# A nanobody against a glycoside hydrolase family 13 N-terminal domain protein

The target was a protein from the Desulfobulbaceae that contains a glycoside hydrolase family 13 N-terminal domain, and the sequence used may represent just one domain of it. The site spanned several strands and their adjoining loops, presenting aromatic and aliphatic side chains among polar and charged ones.

Target sequence: MKRVFCLCVGVTLLSGCASHSCRVEGGTLTLLLDRPGAAQVALAISLDRFTPRPAHRTSDAWAVSVPAGASFRYFYLVDNQVFLPDCRLREQDDFGAWNCVYEPEL

The binder was a nanobody of 118 residues.

Starting sequence: QVQLVQSGGGLVQAGGSLRLSCAASVRIDDLFSMGWYRQAPGKQRELVADIFRGGLTAYADSGKGRFTISRDNAKNTVYLQMNRLKPEDTAVYYCHARTIERPNHRAWGQGTQVTVSS

Backbone model:
Amino acid sequence: MKRVFCLCVGVTLLSGCASHSCRVEGGTLTLLLDRPGAAQVALAISLDRFTPRPAHRTSDAWAVSVPAGASFRYFYLVDNQVFLPDCRLREQDDFGAWNCVYEPEL
Amino acid sequence: QVQLVQSGGGLVQAGGSLRLSCAASVRIDDLFSMGWYRQAPGKQRELVADIFRGGLTAYADSGKGRFTISRDNAKNTVYLQMNRLKPEDTAVYYCHARTIERPNHRAWGQGTQVTVSS
């Protein structure tokens, strides 16, 4: 079974951890955000008109899962503030706001 | 472009309750979020509570367990129920809204004074 790594901000060489990453397993995309001081994290994606879905705290990061297989724009809420992680693919919307872009690998 | 009209507020004794209302000029299920900030004299404006598309809520620690945010989509109105009020809850309370198109930008209501006497 192939593991597909999405294009996220790469791990810093000296620190060994990315602030934002993702993984795909079995048709599920799990997005991970390293914000240990946050009280609440949610993900908003374009597929449902940015309806926030709560992330849950794991031992390593905040995690939230969505179906893999479609491209979408996204951003996080970190403690009720819009937060754009250091994602590689970005797109500016018609109103000048930046969003991260997820593209499935084929 | 979103207009917000607040009502409620006033003077109440410590331990009492108030409900604040905020009516929006647009369908609130078309907004990204609505919520409340407050500003006490000499302090920065701070979050009280937010409600998002889909019903997710978030509360600042200062009011958690005492304050409840809710919405009535038919009336395009969001409510803040404040129970067990303390003198430190005294502030001007501002309703806000964010659109899906500009989720970084808040429209603000006119503000309403809440005063809690000891």
């Amino acid at each position: 079974m192939k593991r597909v790594f999405c294009l996220c901000v790469g791990v810093t060489l000296l620190s060994g951890c990315a602030s934002h990453s993702c993984r795909v397993e079995g048709g599920t995309l799990t997005l991970l955000l390293d914000r240990p001081g946050a009280a609440q994290v949610a993900l908003a994606i374009s597929l449902d008109r940015f309806t926030p879905r709560p992330a849950h705290r794991t031992s390593d990061a905040w995690a939230v899962s969505v179906p893999a297989g479609a491209s979408f724009r996204y951003f996080y809420l970190v403690d009720n503030q819009v937060f754009l992680p250091d994602c590689r693919l970005r797109e500016q919307d018609d109103f000048g706001a930046w969003n991260c872009v997820y593209e499935p690998e084929l | 472009q979103v207009q917000l009209v607040q009502s409620g507020g006033g003077l109440v004794q410590a331990g009492g309750s108030l409900r604040l209302s905020c009516a929006a000029s647009v369908r609130i299920d078309d907004l990204f979020s609505m919520g409340w900030y407050r500003q006490a004299p000499g302090k920065q404006r701070e979050l009280v509570a937010d409600i998002f598309r889909g019903g997710l809520t978030a509360y600042a620690d200062s009011g958690k367990g005492r304050f409840t945010i809710s919405r009535d989509n038919a009336k395009n109105t969001v409510y803040l129920q404040m129970n067990r009020l303390k003198p430190e809850d005294t502030a001007v309370y501002y309703c806000h809204a964010r659109t899906i198109e500009r989720p970084n930008h808040r429209a603000w209501g006119q503000g309403t004074q809440v005063t809690v006497s000891s």

All structures and outcomes here came from computation, and no affinity was measured. Each mutant carried one mutation in the nanobody and was compared with the baseline, the best design up to that point. Residues are numbered sequentially along each chain, not by an antibody scheme.

1. R53I changed an arginine in CDR2 that hydrogen-bonded to the backbone of the target's Arg49, despite the nearby like charge, and both packed against and hydrogen-bonded to the target's Thr51. The mutation was predicted to diminish binding greatly, and the baseline was kept. The mutant could not be placed on the target with confidence. Isoleucine is short, branched and unable to donate side-chain hydrogen bonds, so it probably could not engage this loop as arginine had.

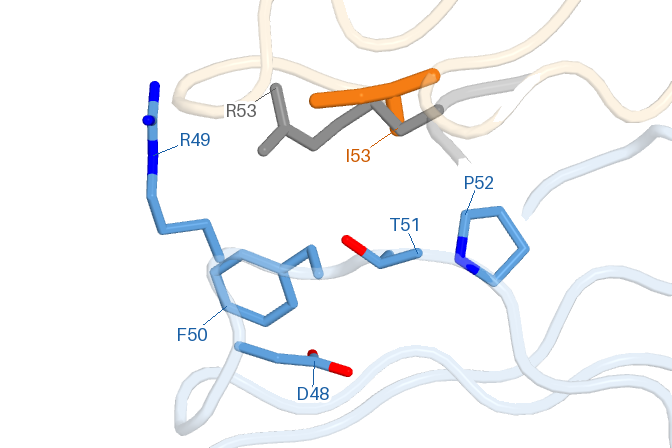
R53I beside target residues Asp48 to Pro52, with the old side chain in gray, the new one in orange and the target's residues in blue. Throughout, dashed lines are the polar contacts of just the one model drawn; the text counts only contacts that most of the models share.

2. P103R replaced a CDR3 proline that lay against the target's Phe75 and Val82. It was predicted to boost binding, and this mutant became the baseline. The arginine preserved that packing and added hydrogen bonds to the target's Asn99 and the backbone of its Trp98. A long hydrocarbon stem with a polar tip apparently suited a hydrophobic patch bordered by hydrogen-bond acceptors. The gain came even though the nanobody's Leu47 and Asp50 lost contact with the target's Asn80.

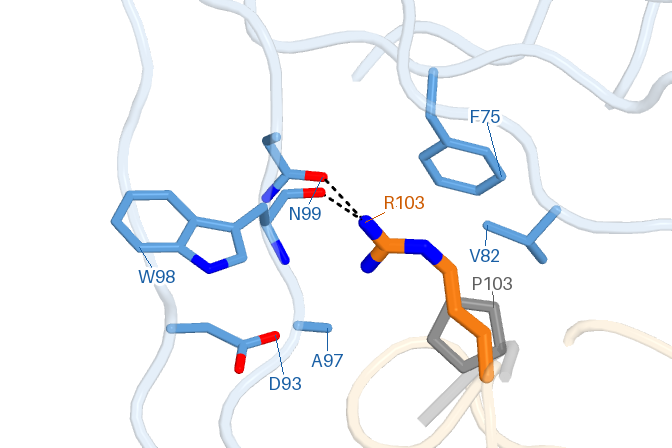
P103R with the target's Phe75, Val82, Asp93, Ala97, Trp98 and Asn99.

3. In CDR3, I100D put aspartate in place of an isoleucine that packed against the target's Phe50. Predicted binding was sharply diminished, and the mutant was set aside. No reliable model of the complex emerged. A carboxylate is costly to strip of water and offers little to the face of an aromatic ring, which may explain the loss.

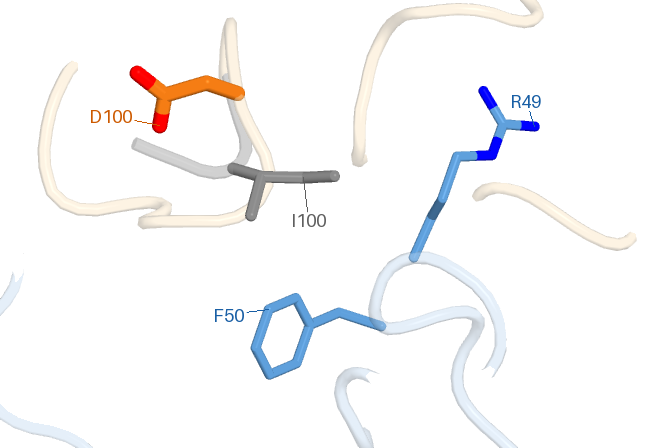
I100D with the target's Arg49 and Phe50.

4. I100L exchanged the same isoleucine, the partner of the target's Phe50, for its isomer. Binding was predicted to stay about the same, so isoleucine remained. Leucine covered Phe50 and also reached the target's Phe75. Elsewhere, the nanobody's Asp50 regained contact with the target's Asn80, while its Asp30 lost a salt bridge to the target's Arg49. Hydrophobic bulk seemed to matter more here than the position of the branch.

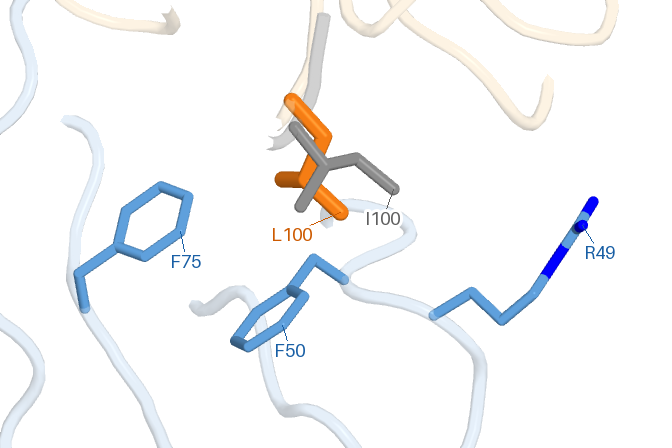
I100L with the target's Arg49, Phe50 and Phe75.

5. T57V altered a CDR2 threonine that had no consistent contact with the target. The prediction showed essentially no change in binding, and the baseline stood. Valine only grazed the target's Gln40, and the nanobody's Arg53 recovered a hydrogen bond to the target's Thr51. Exchanging a hydroxyl for a methyl probably mattered little so near the edge of the interface.

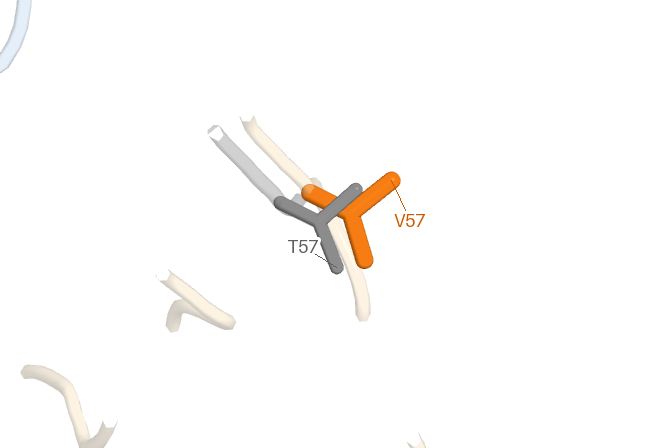
T57V, with no target residue near enough to be drawn.

6. R53K substituted lysine for the arginine that packed against the target's Arg49 and Thr51 and hydrogen-bonded to the Arg49 backbone. This was predicted to leave binding about level, and arginine was retained. Lysine kept the backbone hydrogen bond but not the packing. The nanobody's Asp30 lost its salt bridge, while its Asp50 bonded to the target's Asn80 and its Ile100 reached the target's Phe75. Taken with R53I, the result suggested that position 53 needed a long side chain able to donate a hydrogen bond.

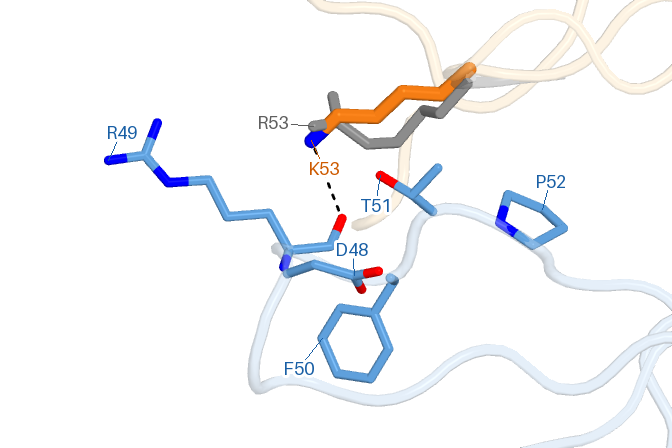
R53K with target residues Asp48 to Pro52.

7. F32L shortened a CDR1 phenylalanine that rested on the target's Pro52, Phe75 and Leu77. A boost in binding was predicted, and the mutation joined P103R in the baseline. Leucine still met Pro52 and Phe75, though no longer Leu77. Meanwhile, the nanobody's Asp50 packed against and hydrogen-bonded to the target's Asn80, and its Arg53 bonded to the target's Thr51. The smaller residue may have let CDR2 settle closer, although the same contacts had also appeared in mutants with no predicted gain.

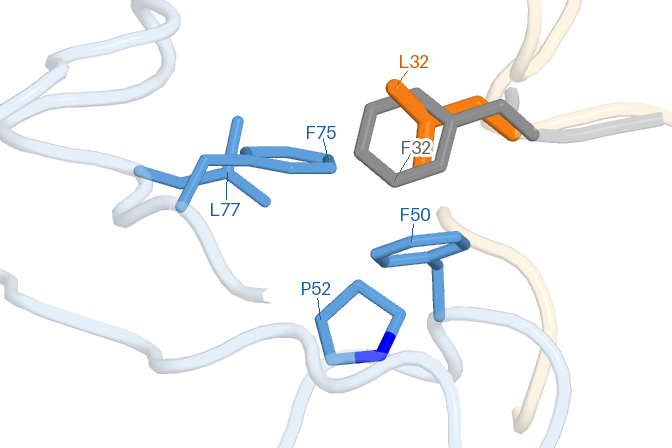
F32L with the target's Phe50, Pro52, Phe75 and Leu77.

8. T57V was tried on the new baseline, in which the threonine brushed the target's Gln40. Predicted binding hardly moved, and threonine stayed. Valine made the same glancing contact, consistent with a position that could not tell these similarly shaped side chains apart.

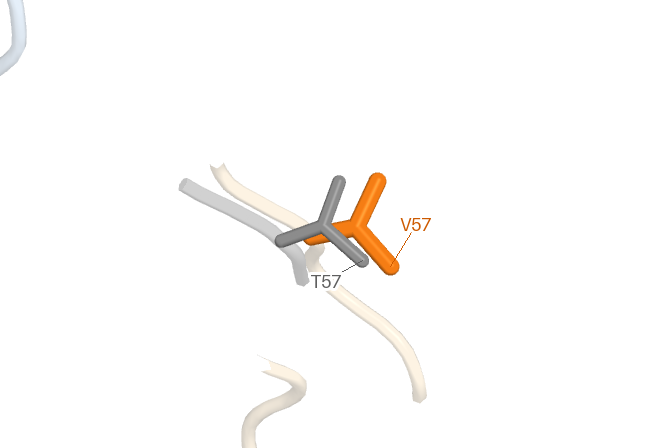
T57V on the updated baseline, with no target residue within drawing range.

9. D50L replaced the CDR2 aspartate that packed against and hydrogen-bonded to the target's Asn80. The mutation was predicted to diminish binding severely and was not kept. The mutant had no dependable binding orientation. Leucine could not pair with the asparagine amide and may have crowded it. The missing hydrogen bond was unlikely to be the whole explanation, since the P103R mutant had fared well without it.

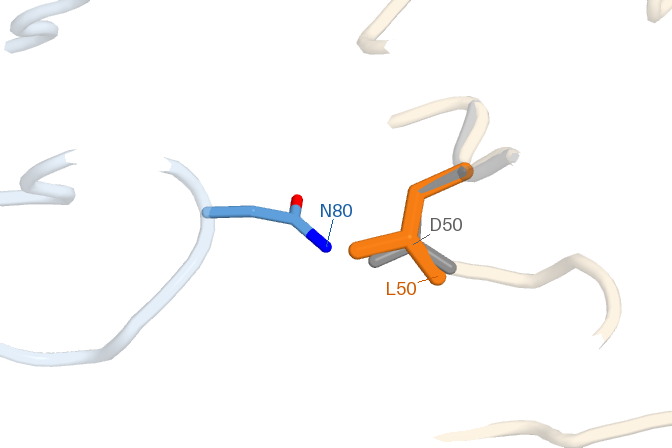
D50L beside the target's Asn80, with the mutant laid onto the earlier design's pose.

10. A58Y enlarged a CDR2 alanine that made only faint contact with the target's Gln40 and Asn80. This mutation was predicted to boost binding and was carried forward with P103R and F32L. Tyrosine packed against the target's Gln40, Asp79 and Asn80, and the backbone of the nanobody's Thr57 gained a hydrogen bond to Gln40. The nanobody's Asp50 stopped packing against Asn80 but kept its hydrogen bond. The ring probably filled space that alanine had left open, with a hydroxyl compatible with the polar surroundings.

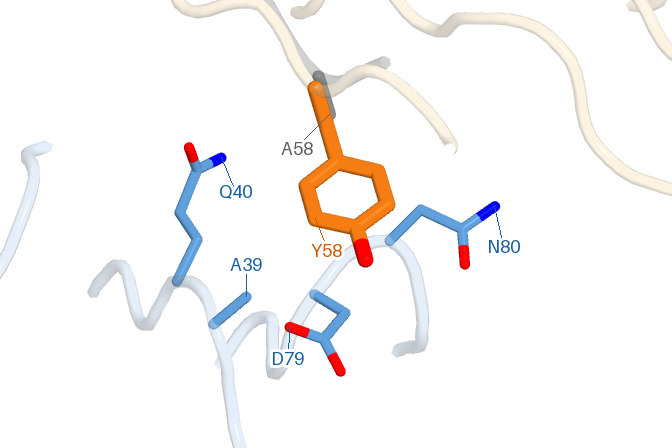
A58Y with the target's Ala39, Gln40, Asp79 and Asn80.

11. I100S introduced serine where isoleucine lay against the target's Phe50. A large drop in binding was predicted, and the baseline was unchanged. Serine still touched Phe50, and both it and the backbone of the nanobody's Asp29 formed hydrogen bonds with the target's Arg49. However, the nanobody's Arg53 lost its packing on the target's Phe50 and Pro52 and its bond to Thr51. As with aspartate, a small polar residue appeared to be a poor substitute for hydrophobic bulk, even with new hydrogen bonds.

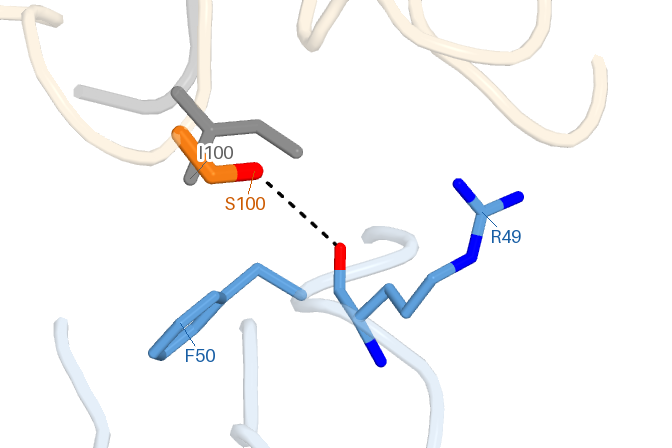
I100S with the target's Arg49 and Phe50.

12. L56V trimmed a CDR2 leucine that lightly touched the target's Gln40, Ala42, Pro52 and Pro54. Binding was predicted to diminish steeply, so leucine was kept. Valine packed against Pro54 alone, and the contacts did not readily explain so large an effect. Leucine's reach across several residues may have mattered, or valine's branch next to the backbone may have disturbed the loop.

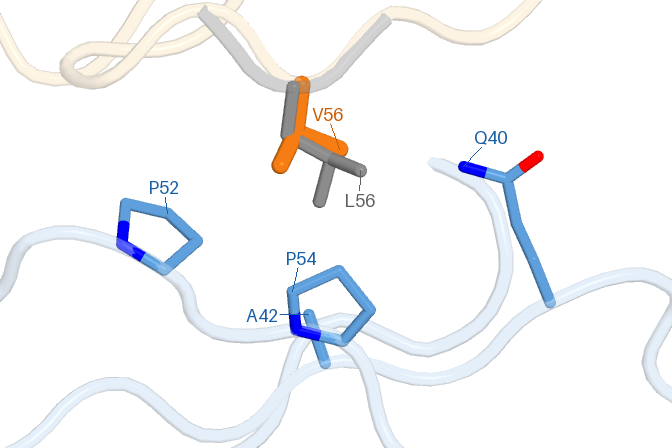
L56V with the target's Gln40, Ala42, Pro52 and Pro54.

13. R98L changed a CDR3 arginine that hydrogen-bonded to the backbone of the target's Asn80. The mutant was predicted to bind about as well as the baseline and did not replace it. Leucine made no lasting contact with the target. The arginine's bond therefore seemed dispensable, perhaps because other nanobody residues already held Asn80.

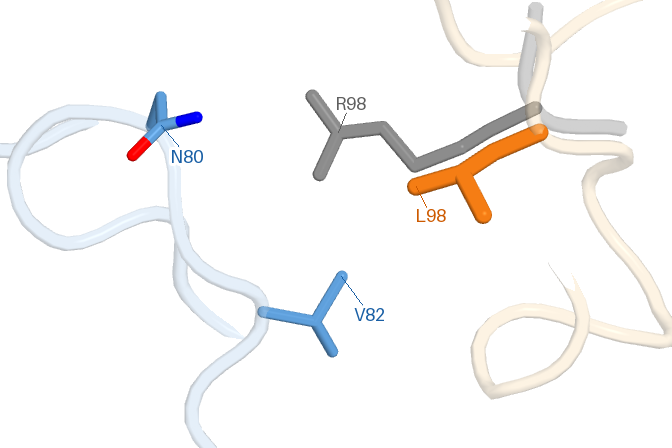
R98L with the target's Asn80 and Val82.

14. N104E placed a negative charge in CDR3 where asparagine skimmed the target's Val82. No appreciable change in binding was predicted, and the mutation was dropped. Glutamate touched Val82 just as lightly and probably remained exposed to water, where its charge cost little.

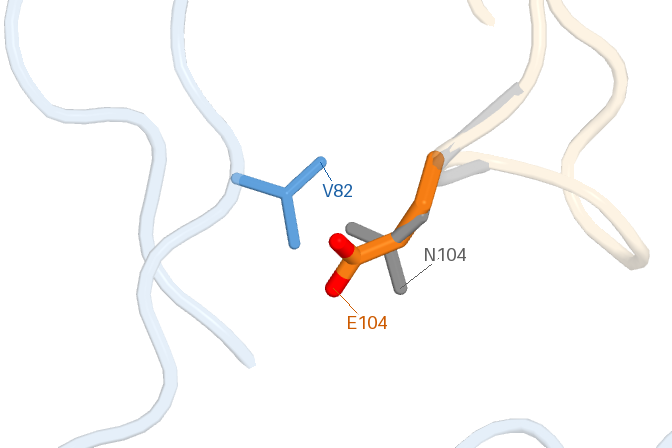
N104E with the target's Val82.

15. R103P restored the original proline in place of the arginine that packed against the target's Phe75 and Val82 and hydrogen-bonded to its Trp98 and Asn99. The reversal was predicted to diminish binding, and arginine stayed. Proline retained only the Phe75 contact. Small gains around the target's Asn80 and Arg49 evidently did not compensate, and the nanobody's Arg53 slipped off the target's Pro52. This supported the inference that Arg103 still contributed after the later mutations.

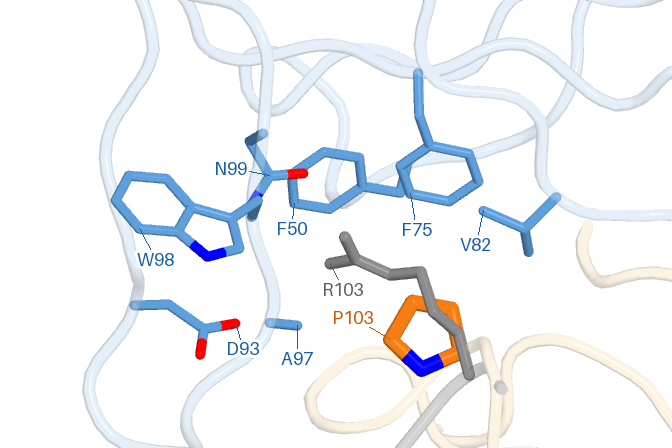
R103P with the target's Phe50, Phe75, Val82, Asp93, Ala97, Trp98 and Asn99.

16. R98T put threonine in place of the arginine bonded to the backbone of the target's Asn80. Predicted binding held roughly steady, and the baseline was retained. Like leucine, threonine formed no persistent contact with the target. Tolerance of both a nonpolar and a small polar residue suggested that this side chain contributed little.

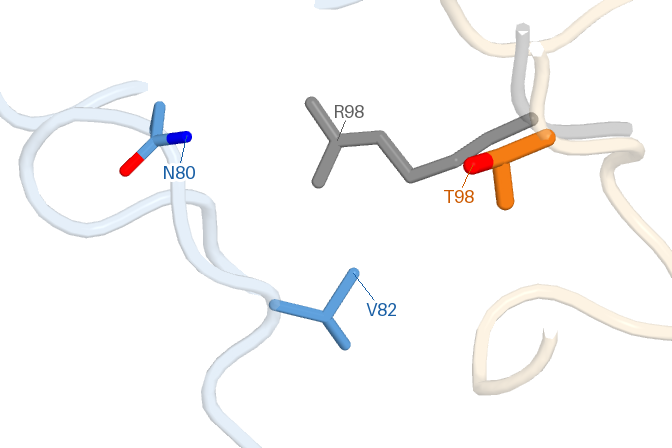
R98T with the target's Asn80 and Val82.

The best design combined F32L, A58Y and P103R. It was predicted to bind far better than the starting nanobody, and its interface was modelled with confidence.

Final sequence: QVQLVQSGGGLVQAGGSLRLSCAASVRIDDLLSMGWYRQAPGKQRELVADIFRGGLTYYADSGKGRFTISRDNAKNTVYLQMNRLKPEDTAVYYCHARTIERRNHRAWGQGTQVTVSS

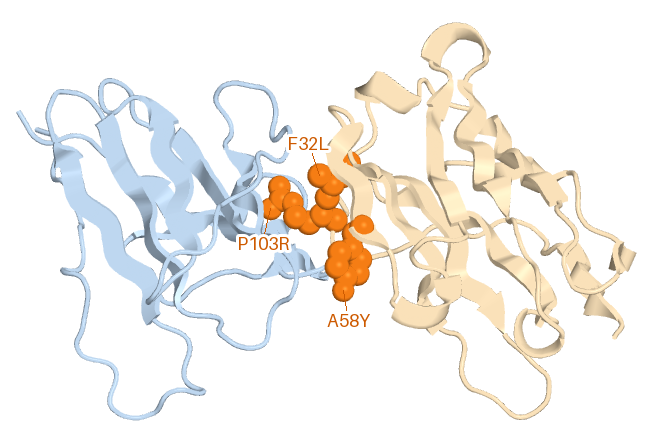
The whole final complex, with the target in pale blue, the nanobody in pale orange and the side chains that differ from the start as orange spheres.

Against this target, the predictions favored a nanobody that combined hydrophobic packing with well-placed hydrogen bonds. On the target's Arg49 to Pro52 loop, they called for a long donor, arginine or lysine, at nanobody position 53, and for isoleucine or leucine at position 100 to cover the target's Phe50. Near the target's Phe75, leucine was preferred to phenylalanine at position 32, and arginine to proline at position 103, from which it could also reach the target's Trp98 and Asn99. Around the target's Asn80, the favored residues were aspartate at position 50 and tyrosine at position 58. The nanobody's Tyr37, Leu47 and Phe52 also met Asn80, and its Glu101 lay against the target's Phe95, but these were never varied.

The predictions argued against isoleucine at nanobody position 53, leucine at 50, small polar or acidic residues at 100, and shortening Leu56 to valine. Positions 57, 98 and 104 tolerated the substitutions tried, without any predicted gain.